Q: The target is an AsnC family transcriptional regulator from Pseudomonadota, or possibly one domain of it: MSSPCVFVQIRCRPGTTYRVAEAIALKEIHSELYSTSGDWDLLMKLYIPEGADIGHFINEQLLDIPEIERSLTTLTFKAF

The starting minibinder is: GEYTLTLENPRPYSDADEYDYEGDLNGGAFFHLVFKDGLYYLYVYDEDDEEIFEEEFKTFQEAAEVLVEEFLQ

The predicted pose of the binder on its target:
Amino acid sequence: MSSPCVFVQIRCRPGTTYRVAEAIALKEIHSELYSTSGDWDLLMKLYIPEGADIGHFINEQLLDIPEIERSLTTLTFKAF
Amino acid sequence: GEYTLTLENPRPYSDADEYDYEGDLNGGAFFHLVFKDGLYYLYVYDEDDEEIFEEEFKTFQEAAEVLVEEFLQ
Repeated sequence: MSSPCVFVQIRCRPGTTYRVAEAIALKEIHSELYSTSGDWDLLMKLYIPEGADIGHFINEQLLDIPEIERSLTTLTFKAF
Repeated sequence: GEYTLTLENPRPYSDADEYDYEGDLNGGAFFHLVFKDGLYYLYVYDEDDEEIFEEEFKTFQEAAEVLVEEFLQ
């Protein structure tokens, strides 16, 4: 399956969204990163590097950011 | 829908010996995808919490393909 993009929604501990966004920016993995309203604080769009395992790649990037309370990955299989 | 698969990632700095991704499927069914010892174990449960599928995969992508093809039609 050739690489459509992946979206990750991130919920941060209250008051930490800017610090989490900064930590993600330092990893240089995303094509886009936005703050959002509602139940989630950040929305990240990224493309998985060729040859990388999707679960490992995303999980390894996020596990060392302790202010992340929850995150949700949406894989896409087709662009229109 | 049939063109996306959504799952919740493991929480950071968990003390668990394994990673557990989870998500909903059609009809009240749901799944857990557990990474342990270099393999992905896919468990699917129906709306009554009964296990209806179990299989191991080498990659996340292989497990995701099964979810989409078999359970997200």

A: Every structure and binding effect discussed here is inferred by computation, not observed.

Q: Do the binder replacements Y21S and T59N tend to improve or spoil binding?

A: They are predicted to spoil it badly, leaving no reliable pose. Strand residue Y21 covers target G55 and hydrogen-bonds to its backbone, while loop residue T59 only grazes target D53. Serine probably cannot reach as far as tyrosine, though neither replacement is tested alone.

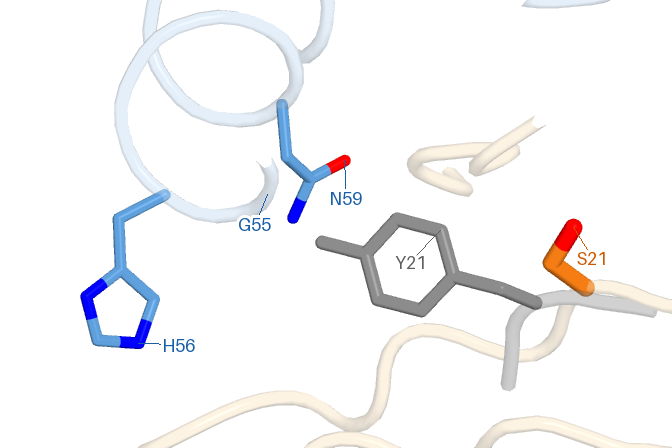
Y21S overlaid on the baseline pose near target G55, H56 and N59, with the old side chain gray, the new one orange and target residues blue. The close-ups each come from a single predicted structure, whose polar contacts are dashed; only those that persist from model to model count as bonds in the text.

Q: Is binding lost with L5V and E8D?

A: Yes, predicted binding declines steeply, and placement becomes uncertain. In the binder's first strand, L5 pairs backbones with target L75 and nestles against target L75 and F77, while E8 forms a salt bridge with target R70. Both replacements preserve the chemistry but shorten the side chain, so reach may matter.

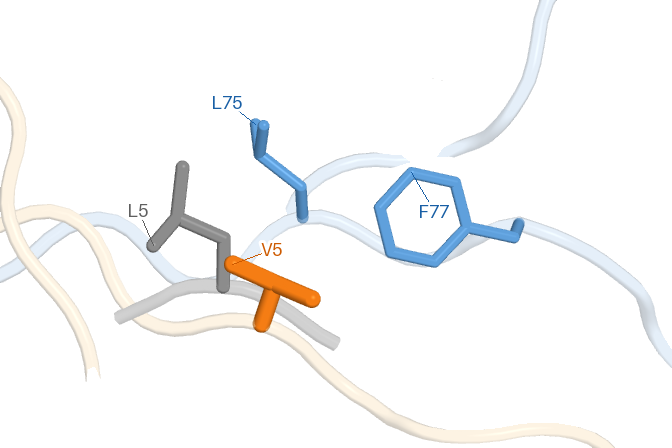
L5V beside target L75 and F77.

Q: Would you expect A64R and V68T to help this binder engage the target?

A: No, they should greatly hinder engagement. In the binder's helix, A64 lies just within reach of target L75, and V68 rests against target F77. A long charged side chain and a hydroxyl plausibly suit this greasy patch poorly, but no dependable pose emerges to show it.

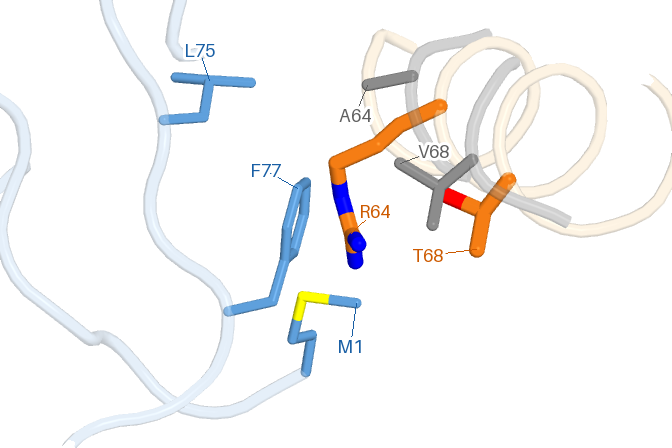
A64R and V68T overlaid on the baseline pose near target M1, L75 and F77.

Q: What do P12L and Y13H tend to do to binding?

A: They spoil it severely in the prediction, and the docking is unresolved. In the binder's loop, P12 sits against target L63, I65 and I68, while Y13 contacts target P66 and hydrogen-bonds to the backbone of target D64. Removing proline may loosen the loop, and histidine has less reach than tyrosine.

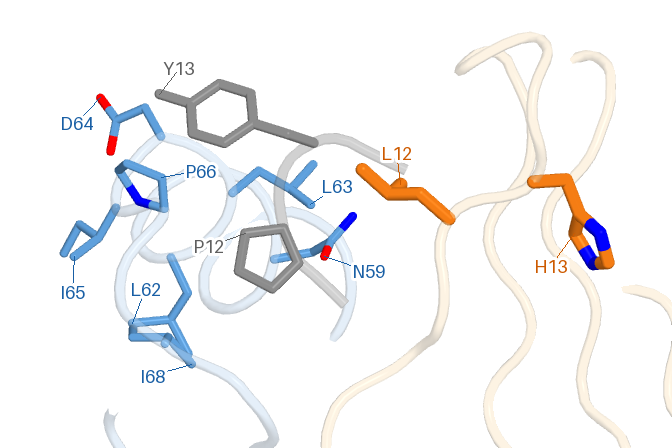
P12L and Y13H overlaid on the baseline pose near target L63, D64, I65, P66 and I68.

Q: Is binding lost with R11Y and P12A?

A: Yes, modelled binding falls sharply, with no trustworthy pose. Tyrosine removes the like-charge pairing of binder R11 with target R70, which might seem useful. However, its ring may fit poorly, or the loop may again miss its proline.

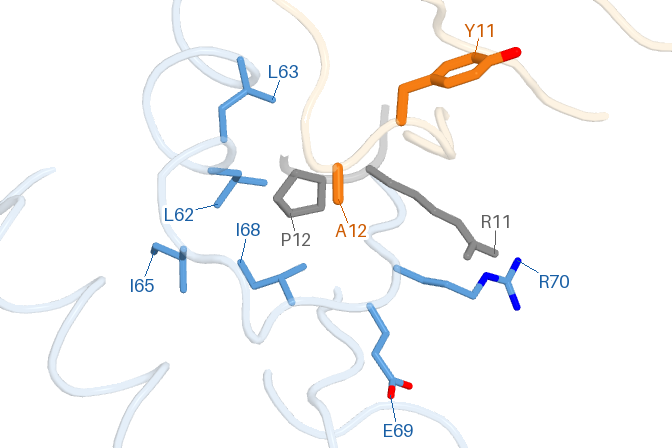
R11Y and P12A near target L63, I65, I68 and R70.

Q: Should T6Q and L7Q help engagement?

A: No, they should hinder it greatly, leaving the binder without a clear position. In the first strand, T6 touches target L72 and hydrogen-bonds to target T74, while L7 pairs backbones with target T73. Glutamine could retain backbone bonds, so the cause may be side-chain fit or lost hydrophobic character.

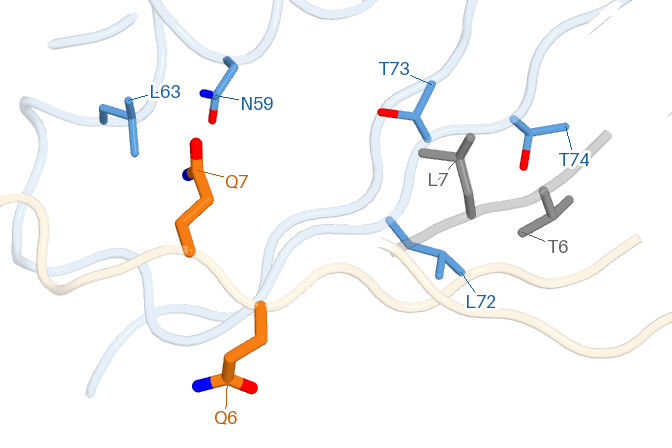
T6Q and L7Q overlaid on the baseline pose near target L72, T73 and T74.

Q: Do T6N, P10N and D15T tend to improve or spoil binding?

A: They are predicted to improve it, and this variant becomes the baseline. N6 keeps the hydrogen bond to target T74 but leaves target L72. Strand position 10 shifts from target N59 to R70, and loop residue T15 gains a backbone hydrogen bond to target N59. Binder L7 now touches target L75 and binder R11 bonds to the backbone of target L62 and L63, although binder N9 loses side-chain bonds. No single replacement can be credited.

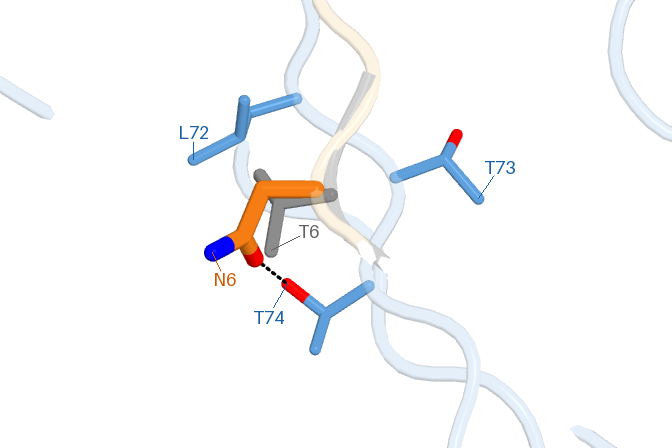
T6N beside target L72, T73 and T74.

Q: Is binding lost with Y3W, L7I and T15G?

A: Yes, predicted binding declines. In the N-terminal loop, W3 keeps contact with target F80 and gains a backbone bond to target F77, but gives up target K78. I7 preserves leucine's contacts. G15 loses the bond to target N59, and binder R11 leaves target E69, perhaps because glycine slackens the loop.

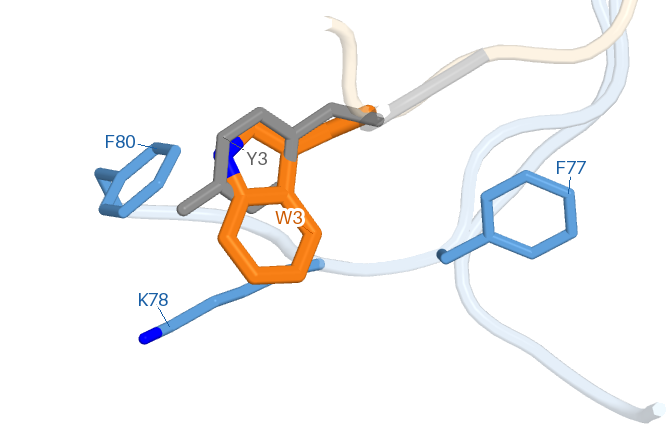
Y3W beside target F77, K78 and F80.

Q: Would you expect L5E and E65L to help?

A: No, they should hinder engagement severely, and no convincing complex forms. Glutamate brings charge to where binder L5 meets the nonpolar target L75 and F77, a likely mismatch. Leucine also lacks the group with which helix residue E65 bonds to the backbone of target M1.

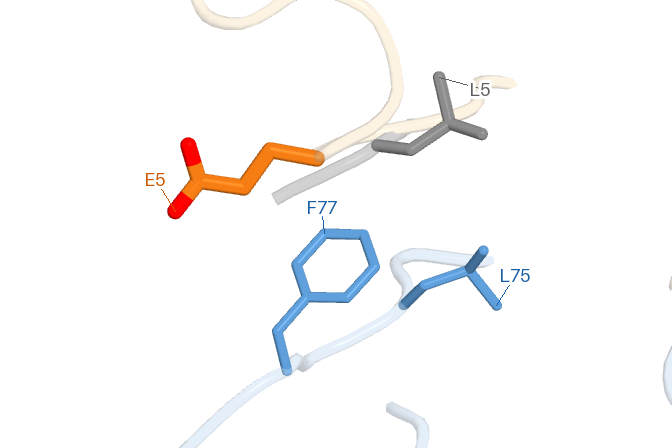
L5E beside target L75 and F77.

Q: How do L5N, A16E and E65R tend to affect binding?

A: They are predicted to spoil it badly, with the pose in doubt. Asparagine is near leucine's size but polar, probably a poor partner for target L75 and F77. The variant also adds charge at loop residue A16, which skims target N59 and L63, and reverses the charge beside target M1.

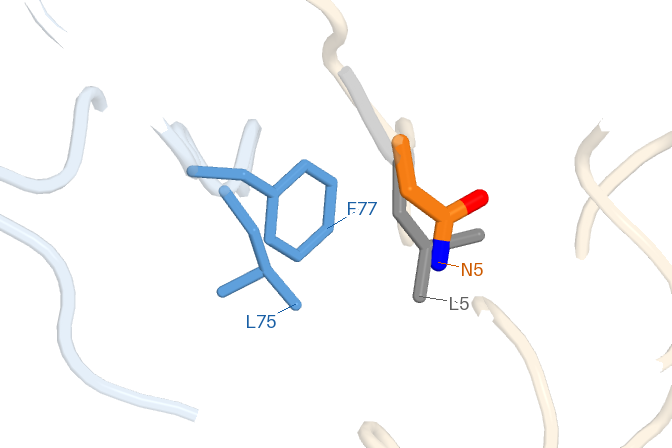
L5N beside target L75 and F77.

Q: Is binding lost with Y3F, F35L and A64F?

A: Yes, computed binding drops steeply, without a credible pose. Binder Y3, against target K78 and F80, loses only its hydroxyl. Strand residue F35 loses the ring that meets target H56, and helix position 64 gains bulk near target M1 and L75. Crowding there would also fit the A64R result, but remains an inference.

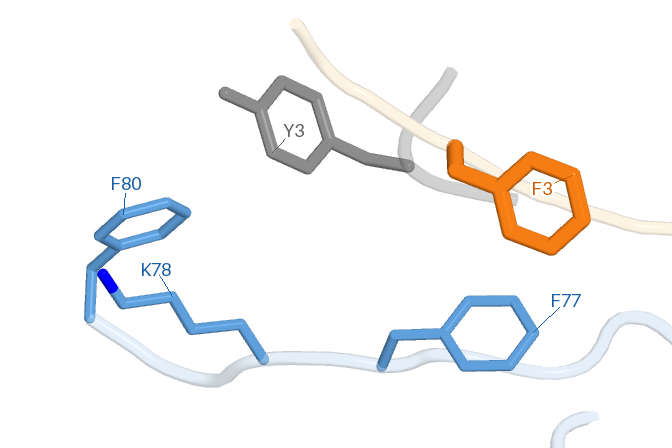
Y3F beside target F77, K78 and F80.

Q: Would S14Y and Q61F be expected to help engagement?

A: No, they should hinder it. Helix residue Q61 touches target I54 and hydrogen-bonds to the backbone of target A52. Phenylalanine cannot form that bond and contacts target M1 instead. In the loop, Y14 merely brushes target L63, apparently offering little compensation.

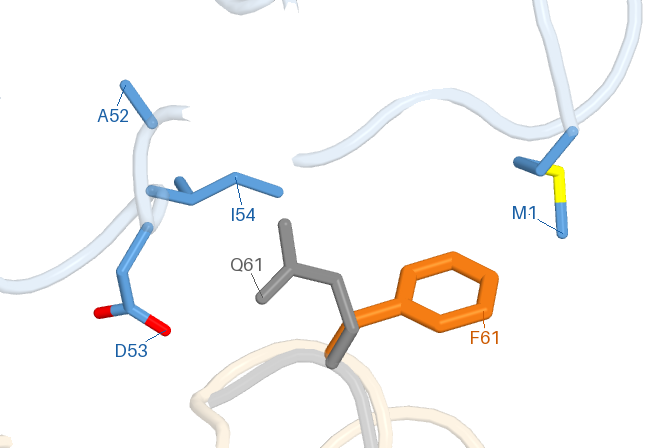
Q61F near target M1, A52, D53 and I54.

Q: Do L5S, S14Q and T15W tend to improve or spoil binding?

A: They are predicted to spoil it greatly, and the binder has no settled placement. Small, polar serine probably leaves target L75 and F77 poorly covered. Binder S14 has only marginal contacts to lose, but tryptophan could disturb the loop where T15 bonds to target N59.

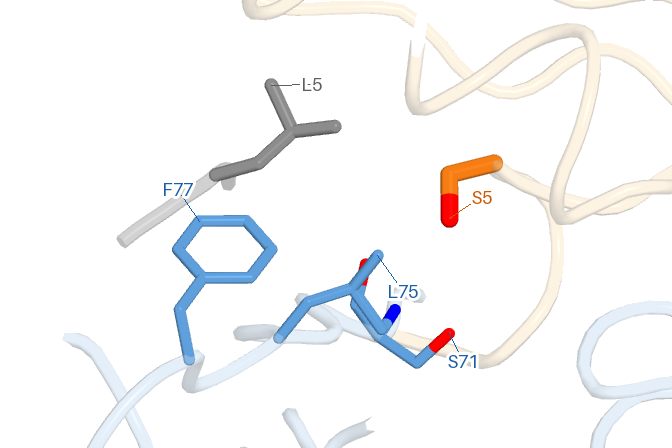
L5S overlaid on the baseline pose near target L75 and F77.

Q: Is binding lost with N6W and E65W?

A: Yes, modelled binding declines. W6 lies against target L72 and T74 but forfeits asparagine's hydrogen bond to the latter, and W65 loses the contact with target M1. The added nonpolar surface seems not to repay the lost polar bonds.

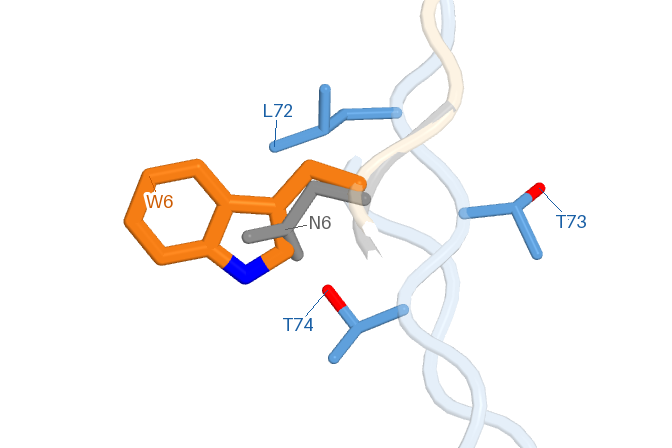
N6W beside target L72, T73 and T74.

Q: Would you expect R11L and Y19R to help?

A: Yes, they should help, and this variant is the new baseline. L11 gives up arginine's bonds to the backbone of target L62, L63 and I65, but keeps backbone pairing with target E69 and fits against target L62, I68, R70 and S71. A neutral, hydrophobic side chain plausibly suits that setting. In the second strand, R19 still contacts target H56 and N59, with its bond to the target backbone moving from H56 to G55. Either replacement could account for the gain.

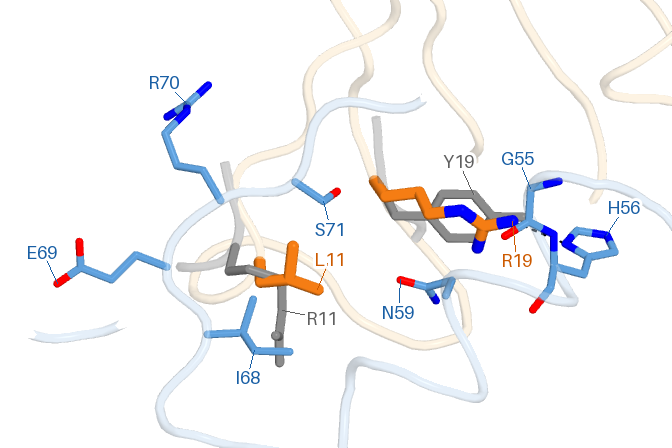
R11L and Y19R near target G55, H56, N59, I68, E69 and R70.

Q: Which way do L11Y and Y40R tend to move binding?

A: They spoil predicted binding severely, and no firm pose remains. Tyrosine may be too broad for the site binder L11 occupies, consistent with the R11Y variant. Yet strand residue Y40 also loses the ring and hydroxyl that engage target D53 and H56, so the cause is ambiguous.

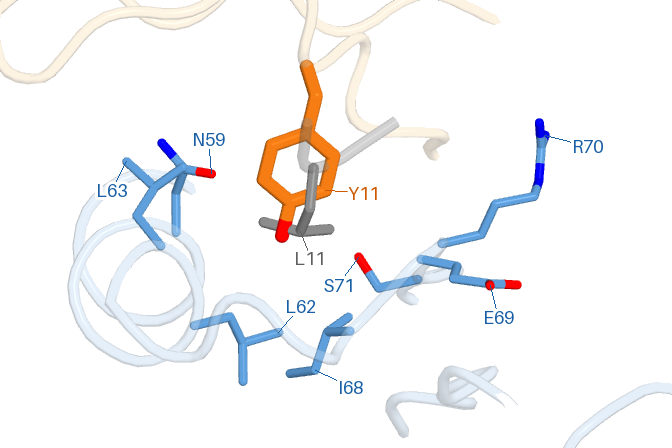
L11Y near target L62, I68, E69 and R70.

Q: Is binding lost with N9Q and R19Y?

A: No, a gain is predicted, and both replacements join the baseline. In the first strand, Q9 keeps backbone pairing with target S71 and adds a hydrogen bond to target N59, probably through its extra length. The restored Y19 lies over target G55 and N59 and bonds to the backbone of target H56, while binder Y21 regains contact with target G55. This suggests the earlier gain did not depend on R19.

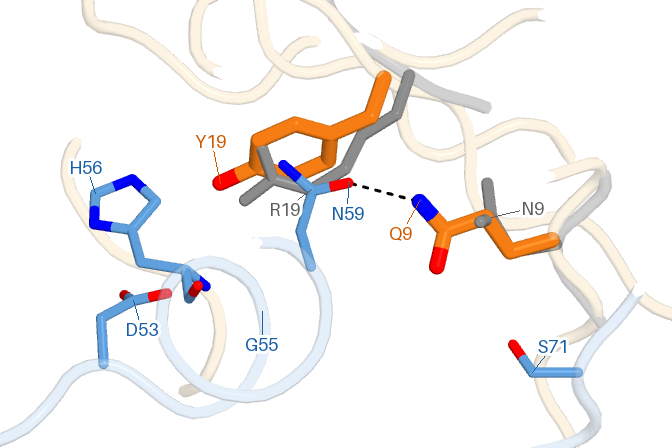
R19Y and N9Q near target G55, H56, N59 and S71.

Q: Would you expect G1S and Y13K to help engagement?

A: Yes, they should help, and both are kept. Neither loop position has a lasting target contact before or after, since binder Y13 has already left its starting site. The contacts do not explain this gain.

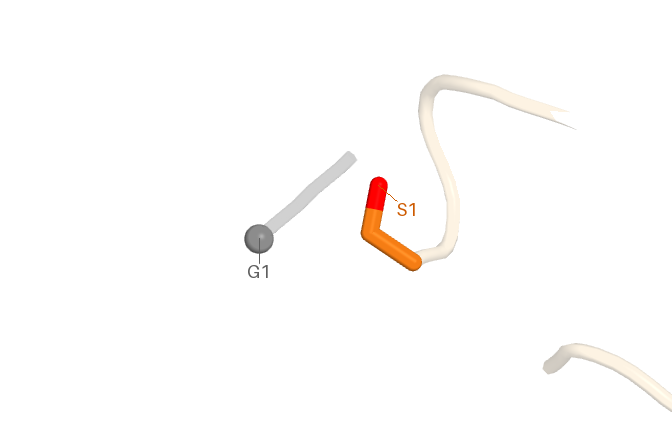
G1S with the previous binder overlaid on the new pose, and no target residue near enough to draw.

Q: Which design is best overall?

A: The last variant, which carries G1S, T6N, N9Q, P10N, R11L, Y13K and D15T. It has a confidently modelled interface and is predicted to bind far better than the start. Its sequence is: SEYTLNLEQNLPKSTADEYDYEGDLNGGAFFHLVFKDGLYYLYVYDEDDEEIFEEEFKTFQEAAEVLVEEFLQ

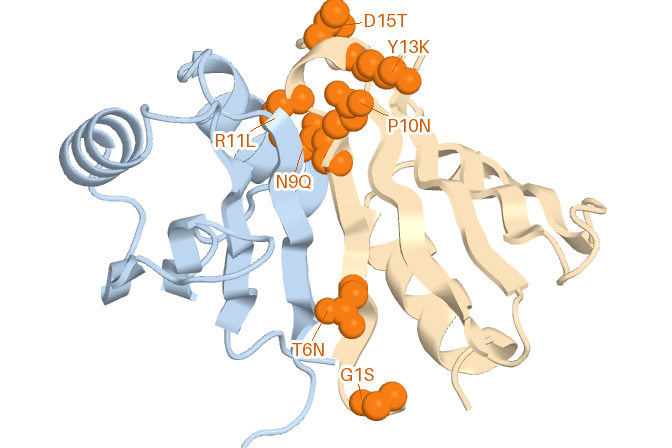
The final complex, with the target pale blue, the binder pale orange and side chains that differ from the start as orange spheres.

Q: What does this target want from a binder?

A: The predictions favor an extended segment whose backbone pairs with target E69, S71, T73, L75 and F77, through binder positions 11, 9, 7, 5 and 3. They favor hydrophobic L5, L7 and V68 against target L75 and F77, and leucine at 11 beside target L62 and I68. Polar partners complete the strand: N6 for target T74, acidic E8 for target R70, and Q9 for target N59, which the backbone of T15 also bonds.

Around target D53 through N59, the favored binder offers aromatic Y19, Y21, Y40 and F60, with Q61 beside target I54. At the other end, its Y3 meets target K78 and F80.

Because replacements always come in groups, the cautions are tentative. The predictions argue against shortening L5 or making it polar, placing tyrosine at 11, removing P12, enlarging A64, and trading hydrogen-bonding side chains at 6, 61 or 65 for large rings.